Variants of a minibinder against a YdhG-like protein

The target is a YdhG-like domain-containing protein from the Bacteroidota/Chlorobiota group.

Target sequence: MKAMNKNSQVDEYLAKLAHPMTAEIEKVREIILSAHPGIEETIKWNSPTFLYKGNMASYFMNAKKHVSLMFHKGAFIRDKSGLLEGDGKEGRVAKFVTIDEIMHRKQDLENIVIEWVRMQDKK

Starting binder sequence: SLFKFKSKKSRRVYDRALRKAKNGPFQFTAEEIAYLENNMSEAELTEFYVQFADIDDALAEAAQ

Predicted structure:
């Protein structure tokens, strides 16, 4: 199976940064990219960022004890799992601490990505 | 300023980061992002990234 839309710019960014939670960041990244073939990734505002017909999510890279993935319009994503946290008008954050937690929440994260794709396709 | 801030502190934090920015607000370095993250609450950062993404999407559409 070929790699999804992996972007070498993101690979190089993560290798250079050597973040303490790189393995967790990579696992989340793999789940998101594999959820739908149209998902793209790049570096924006010095953060790995996922896109599908517009910006979808970016990591907060300064957190050293958890992975934070912020969904720019997460308030509008139908999320039955409770993975998306926050009370602002539009943005939401998904947080992960361990590989085991990430794998437990894999389906929830995939469902969020697929719902974003469906929302953007209706435009 | 390209961005709207709910607090004077968050505006000052952003303005200081921008004054030191080597590549501008759309290409902040890791150190500039860390400064924002260390001096804004998660709620303010989330709202900042929302606005940044909206502007970025609008610029991409305008270039078409």
């Amino acid at each position: 199976m070929k790699a999804m839309n992996k972007n070498s710019q993101v690979d190089e960014y993560l290798a250079k940064l050597a973040h303490p939670m790189t393995a967790e960041i990579e696992k989340v990244r793999e789940i998101i990219l594999s959820a739908h073939p149209g998902i793209e990734e790049t570096i924006k505002w010095n953060s790995p960022t996922f896109l599908y017909k517009g910006n979808m999510a970016s990591y907060f890279m300064n957190a050293k004890k958890h992975v934070s993935l912020m969904f720019h319009k997460g308030a509008f994503i139908r999320d039955k799992s409770g993975l998306l946290e926050g009370d602002g008008k539009e943005g939401r954050v998904a947080k992960f601490v361990t590989i085991d937690e990430i794998m437990h929440r894999k389906q929830d994260l995939e469902n969020i990505v697929i719902e974003w794709v469906r929302m953007q396709d209706k435009k | 300023s390209l961005f709207k801030f709910k607090s004077k502190k968050s505006r000052r934090v952003y303005d200081r980061a921008l004054r030191k920015a080597k590549n501008g607000p759309f290409q902040f370095t890791a150190e500039e992002i860390a400064y924002l993250e260390n001096n804004m609450s998660e709620a303010e950062l989330t709202e900042f990234y929302v606005q940044f993404a909206d502007i970025d999407d609008a610029l991409a559409e305008a270039a078409q």

All structures and binding outcomes here are predictions, with no experimental measurements behind them.

The binder's Asp54 forms a salt bridge with target Lys73 but lies near the like-charged Glu90. Does D54K affect binding? It doesn't appear to: predicted binding is about the same, and the starting design remains the baseline. Lys54 pairs with target Glu90, probably trading one salt bridge for another of similar worth.

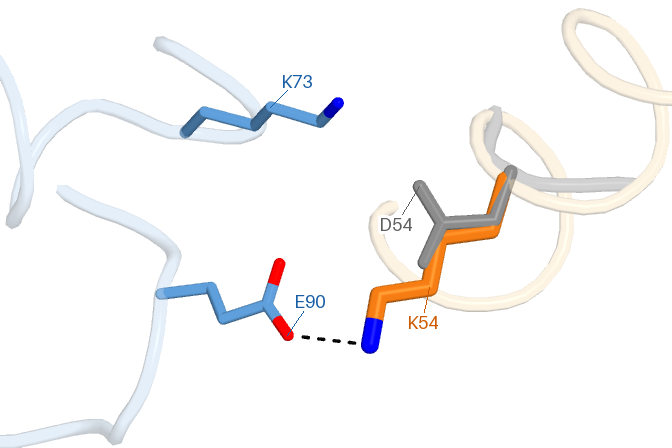
D54K with target Lys73 and Glu90, showing the old side chain in gray, the new one in orange and target residues in blue. Only one of the repeated predictions is pictured each time, with dashes for its possible hydrogen bonds; the text counts only contacts that most of the models share.

In the binder's third helix, Glu42 touches target Val93 and pairs with Lys95, while Glu47 has no steady contact. If we introduce E42K and E47A, should we expect improvement? No, expect a decline. Lys42 only grazes Val93, and Ala47 stays unengaged. Placing a positive charge near Lys95 is a plausible cause, though neither edit is tested alone.

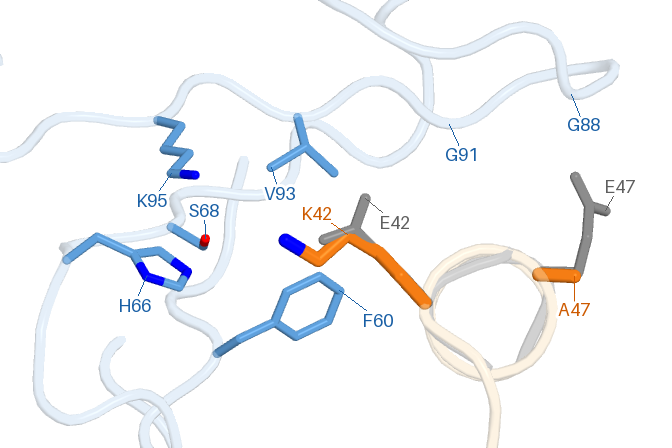
E42K and E47A, with target residues including Gly91, Val93 and Lys95.

Binder Tyr49 rests against target Ser58, Phe60 and Met70, and binder Ala53 against Asn55 and His72. Does the variant with Y49M and A53Q hold on more tightly? Seemingly not; its predicted grip loosens. Met49 touches target Trp45 and Met70, while Gln53 adds contact with Trp45 and a hydrogen bond to His72. These may not repay the loss of a broad aromatic ring, or glutamine may fit poorly.

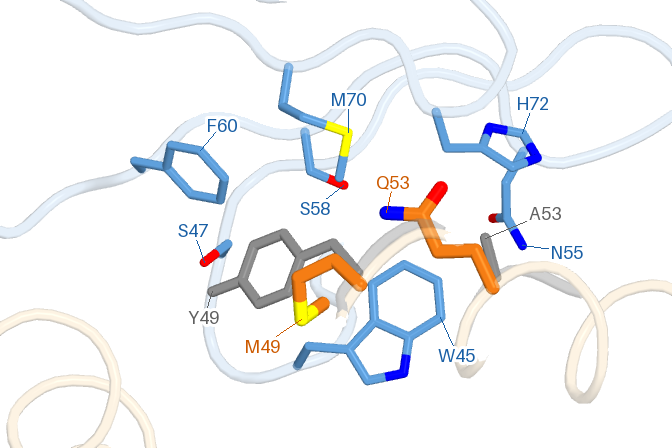
Y49M and A53Q among target Trp45, Asn55, Ser58, Phe60, Met70 and His72.

Binder Val50 sits against target His72 and Glu90, two turns from Glu42 and its salt bridge to target Lys95. Are E42G and V50I bad news for binding? Yes, predicted binding suffers greatly. No reliable bound arrangement emerges, so contacts cannot explain the result. Glycine might destabilize the helix, but isoleucine could also contribute.

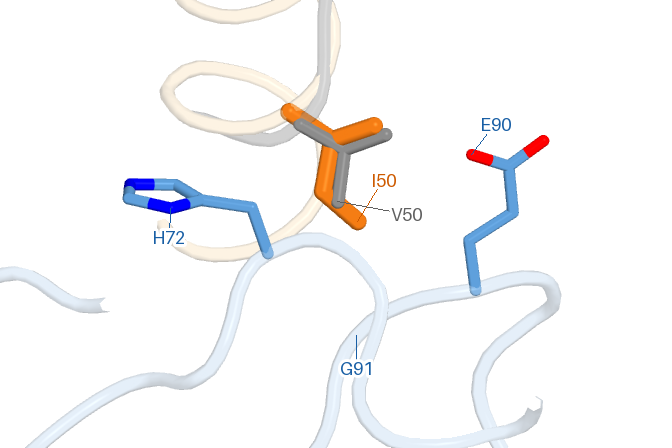
V50I with target His72, Glu90 and Gly91.

Asn23, in the binder's first helix, has no lasting target contact, while Phe52, in the third, leans on target Trp45. Do N23K and F52L affect binding? They seem to: predicted binding improves greatly, and this variant becomes the baseline. Lys23 remains unengaged and Leu52 still meets Trp45. In the binder's loop, Phe26 gains a backbone-to-backbone hydrogen bond with Trp45, and Gln27 bonds to the backbone of target Ile43. The smaller leucine may let the loop settle closer, although the two edits cannot be separated.

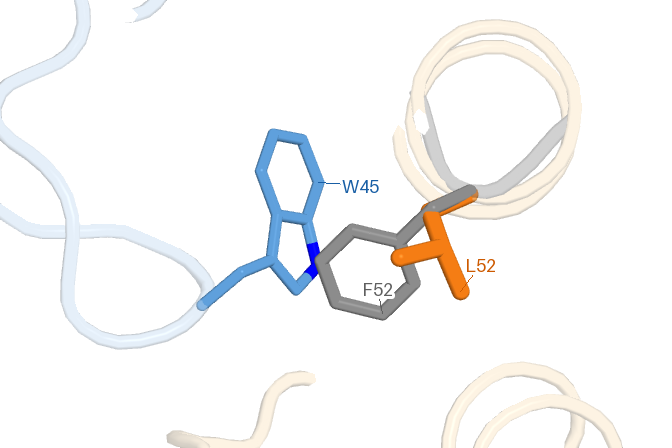
F52L beside target Trp45.

Binder Gln27 now hydrogen-bonds to the backbone of target Ile43, Trp45 and Asn46, and binder Asp54 still pairs with Lys73. Should we expect Q27E with D54K to improve the binder? No, expect it to do worse. Lys54 pairs with target Glu90, Glu27 loses Ile43, and binder Phe26 and Phe28 lose backbone hydrogen bonds to the target. Glutamate lacks glutamine's side-chain hydrogen-bond donor, which may unsettle the loop.

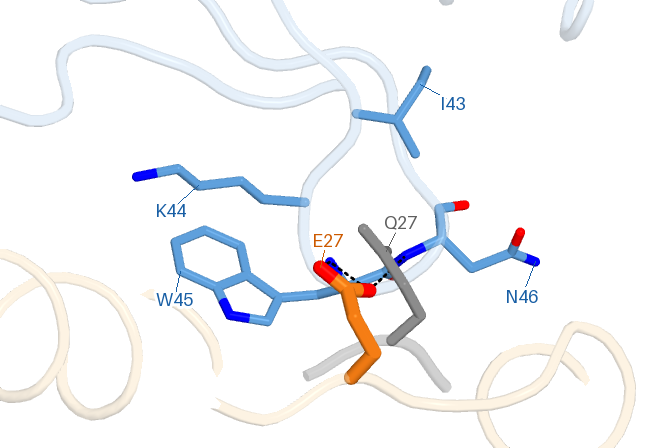
Q27E with target Ile43, Lys44, Trp45 and Asn46.

Does D54K alone, giving up the salt bridge to target Lys73, make this baseline hold on more tightly? Seemingly not; its modelled grip stays similar. Lys54 again switches to target Glu90, so either charge finds a partner here. This points to Q27E as the cause of the previous decline.

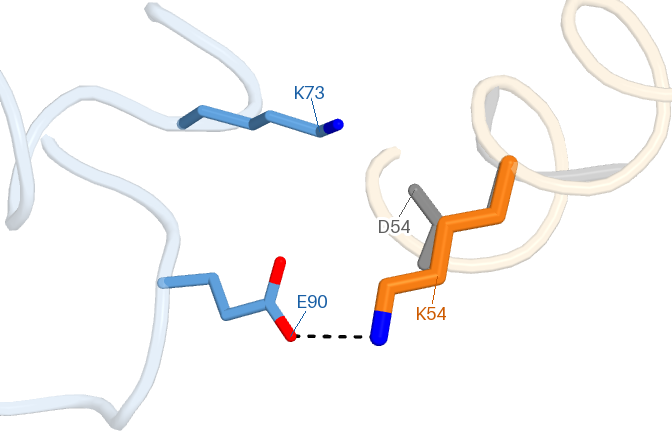
D54K beside target Lys73 and Glu90.

Glu37, in the binder's second helix, touches target Phe60 and bonds to the backbone of Met61 and Asn62. Binder Phe48 has no steady contact, and Asp54 pairs with target Lys73. Are E37A, F48V and D54K together bad news? No, good news: predicted binding rises, and all three enter the baseline. Ala37 merely touches Asn62, Val48 stays unengaged, and Lys54 pairs with target Glu90. Binder Tyr49 and Ala53 gain contact with target Ser47 and Trp45, respectively. The third helix may sit better, but no single edit can take the credit.

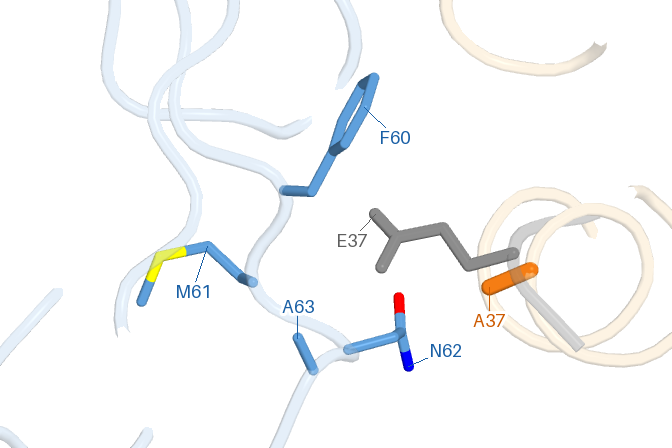
E37A with target Phe60, Met61, Asn62 and Ala63.

Binder Val50 contacts target His72 and Glu90, while binder Ala53 nestles among Trp45, Asn55 and His72. If we introduce V50Q and A53Y, should the binder improve? No, a decline is expected. Gln50 bonds to the backbone of target Glu90 and Gly91 but leaves His72, and Tyr53 keeps alanine's partners. Lost nonpolar contact or added bulk could be responsible.

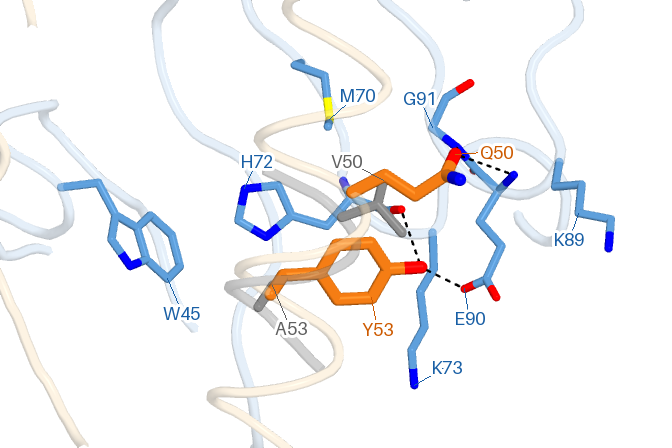
V50Q and A53Y, with target residues including Trp45, His72, Glu90 and Gly91.

Binder Tyr49 lies across target Trp45, Ser47, Ser58, Phe60 and Met70, hydrogen-bonding to Ser47 and the Trp45 backbone. Binder Leu52 also touches Trp45. Does the variant with Y49F and L52E hold on more tightly? Seemingly not; its predicted grip loosens greatly. Phe49 keeps most of the packing without the hydrogen bonds, Glu52 stays against Trp45, and binder Gln27 loses target Ile43 and Lys44. Pressing a charge against tryptophan may be costly, though this variant alone cannot apportion the loss.

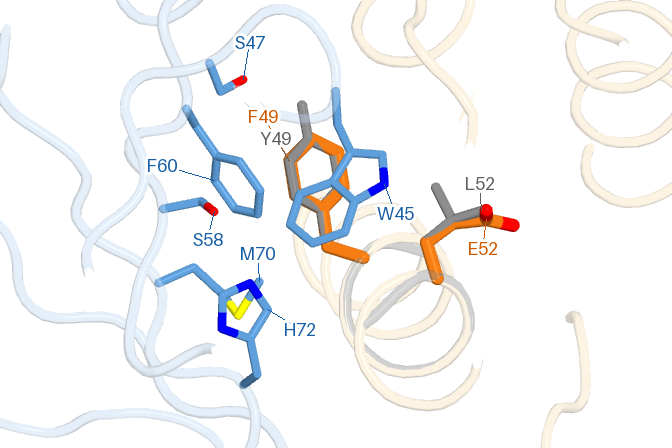
Y49F and L52E among target Trp45, Ser47, Ser58, Phe60, Met70 and His72.

Binder Thr46 touches target Met70 and Gly91, and binder Asp57 hydrogen-bonds to the side chain and backbone of target Asn55. Do T46F and D57Y spell trouble? Yes, computed binding falls sharply. Phe46 additionally reaches target Arg92, but Tyr57 has no steady partner, and binder Glu42 and Val50 lose some packing. Both the broken bonds to Asn55 and crowding by phenylalanine are plausible causes.

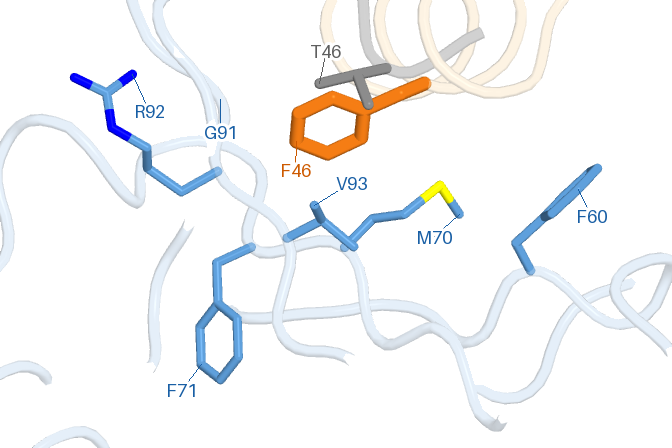
T46F with target residues including Met70, Gly91, Arg92 and Val93.

Binder Asp56 forms a salt bridge with target Lys44, touches Trp45 and hydrogen-bonds to Asn55. Does D56E change how well the binder binds? It doesn't appear to: the prediction is about the same, and the baseline keeps aspartate. Glu56 loses the Trp45 contact but preserves both polar interactions, suggesting that the acidic group matters more than its reach.

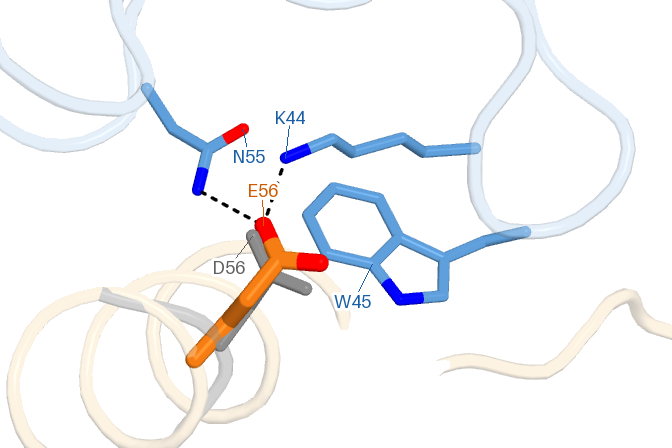
D56E with target Lys44, Trp45 and Asn55.

In the binder's loop, Phe28 rests on target Trp45 and bonds through its backbone to Asn46. If we introduce F28Y, should we expect improvement? No, expect weaker binding. Tyr28 gains a hydrogen bond to Trp45 but loses the one to Asn46. Binder Phe26 also parts from Trp45, and Gln27 loses its bond to target Ile43. Accommodating the hydroxyl probably shifts the loop.

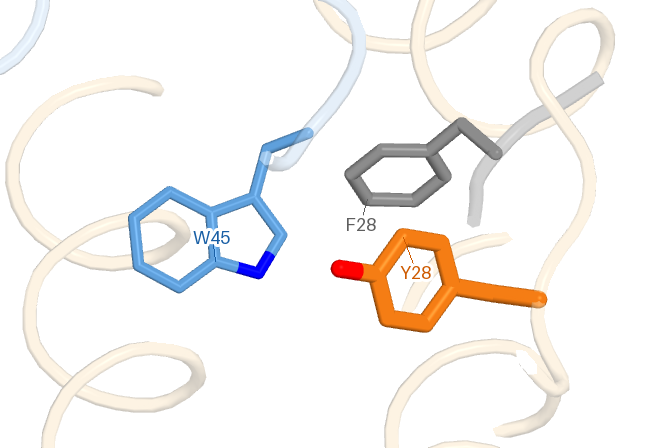
F28Y beside target Trp45, with the old binder overlaid on the new pose.

Binder Tyr49 combines extensive packing with hydrogen bonds to target Ser47 and Trp45. Does the variant with only Y49F hold on more tightly? Seemingly not; its predicted grip stays similar, and the baseline keeps tyrosine. Phe49 loses the hydrogen bonds but retains every packing partner. The ring apparently does most of the work, which implicates L52E in the earlier large decline.

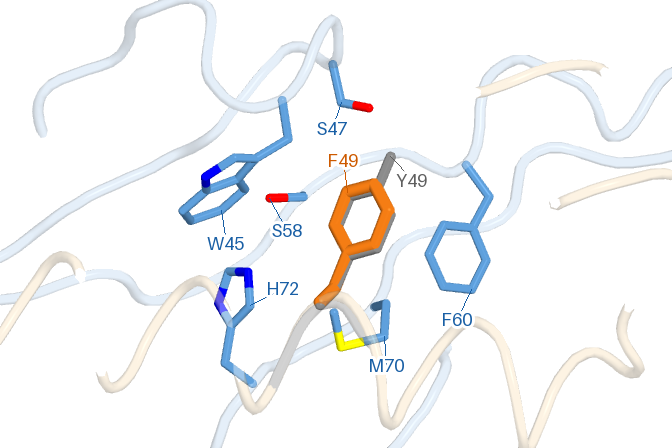
Y49F among target Trp45, Ser47, Ser58, Phe60, Met70 and His72.

Binder Glu42 still touches target Val93 and pairs with Lys95. Is E42Y bad news for binding? No, the predicted news is neutral, and the baseline stands. Tyr42 hydrogen-bonds to target His66 and Ser68 and lies against Lys95. The salt bridge therefore seems replaceable when other contacts compensate.

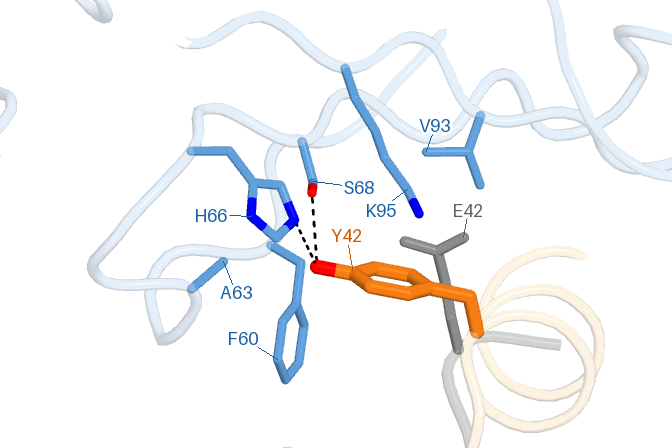
E42Y with target residues including His66, Ser68, Val93 and Lys95.

Ile33, in the binder's second helix, only brushes target Asn46 and Asn62. Does I33T affect binding? It seems to: predicted binding improves, and the edit joins the baseline. Thr33 hydrogen-bonds to Asn46, which loses its bond to binder Phe28. Binder Val50 and Asp57 gain contact with target Met70 and Gly54, respectively. A small hydroxyl-bearing side chain likely suits this polar spot better than a loosely fitting hydrocarbon.

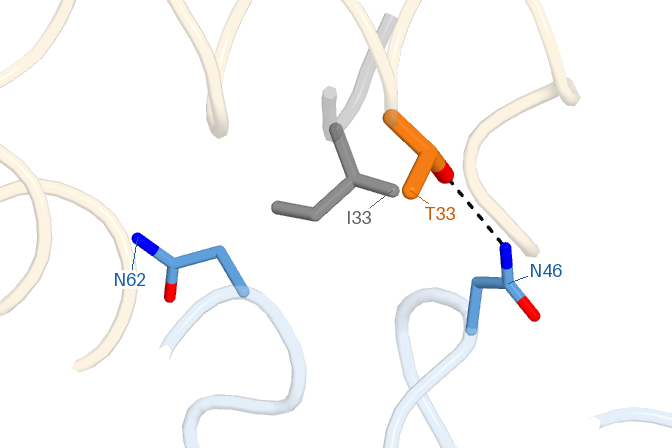
I33T with target Asn46 and Asn62.

The best design overall carries N23K, I33T, E37A, F48V, F52L and D54K, and is predicted to bind far better than the start.

Its sequence: SLFKFKSKKSRRVYDRALRKAKKGPFQFTAEETAYLANNMSEAELTEVYVQLAKIDDALAEAAQ

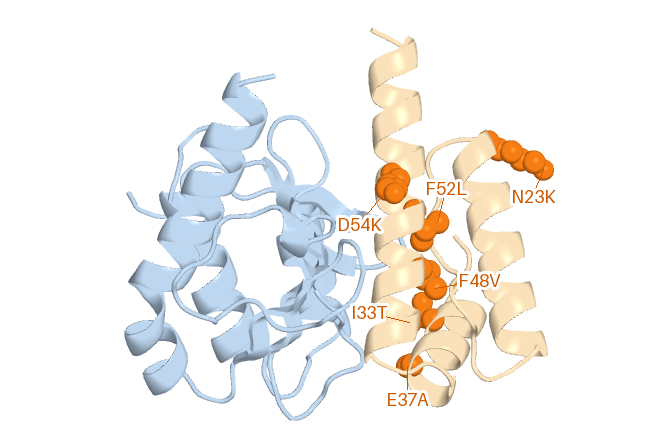
The whole final complex, with the target in pale blue, the binder in pale orange and side chains that differ from the start as orange spheres.

The predictions favor a binder that surrounds target Trp45 with nonpolar groups, supplied by Phe26, Phe28, Leu52 and an aromatic ring at position 49 that also covers target Phe60 and Met70. They favor neutral hydrogen-bonding residues nearby: Gln27 for the target backbone around Trp45, and Thr33 for target Asn46. Along the third helix, they favor compact residues at 46, 50 and 53 and Asp57 for target Asn55, although that evidence comes from paired edits. Either acid serves at 56 opposite target Lys44, position 54 accepts aspartate or lysine, and 42 accepts glutamate or tyrosine.

The predictions argue against glutamate at 27 or 52 and tyrosine at 28, each of which accompanies lost contacts in the binder's loop. Less certainly, they also argue against lysine or glycine at 42 and against giving up the ring at 49.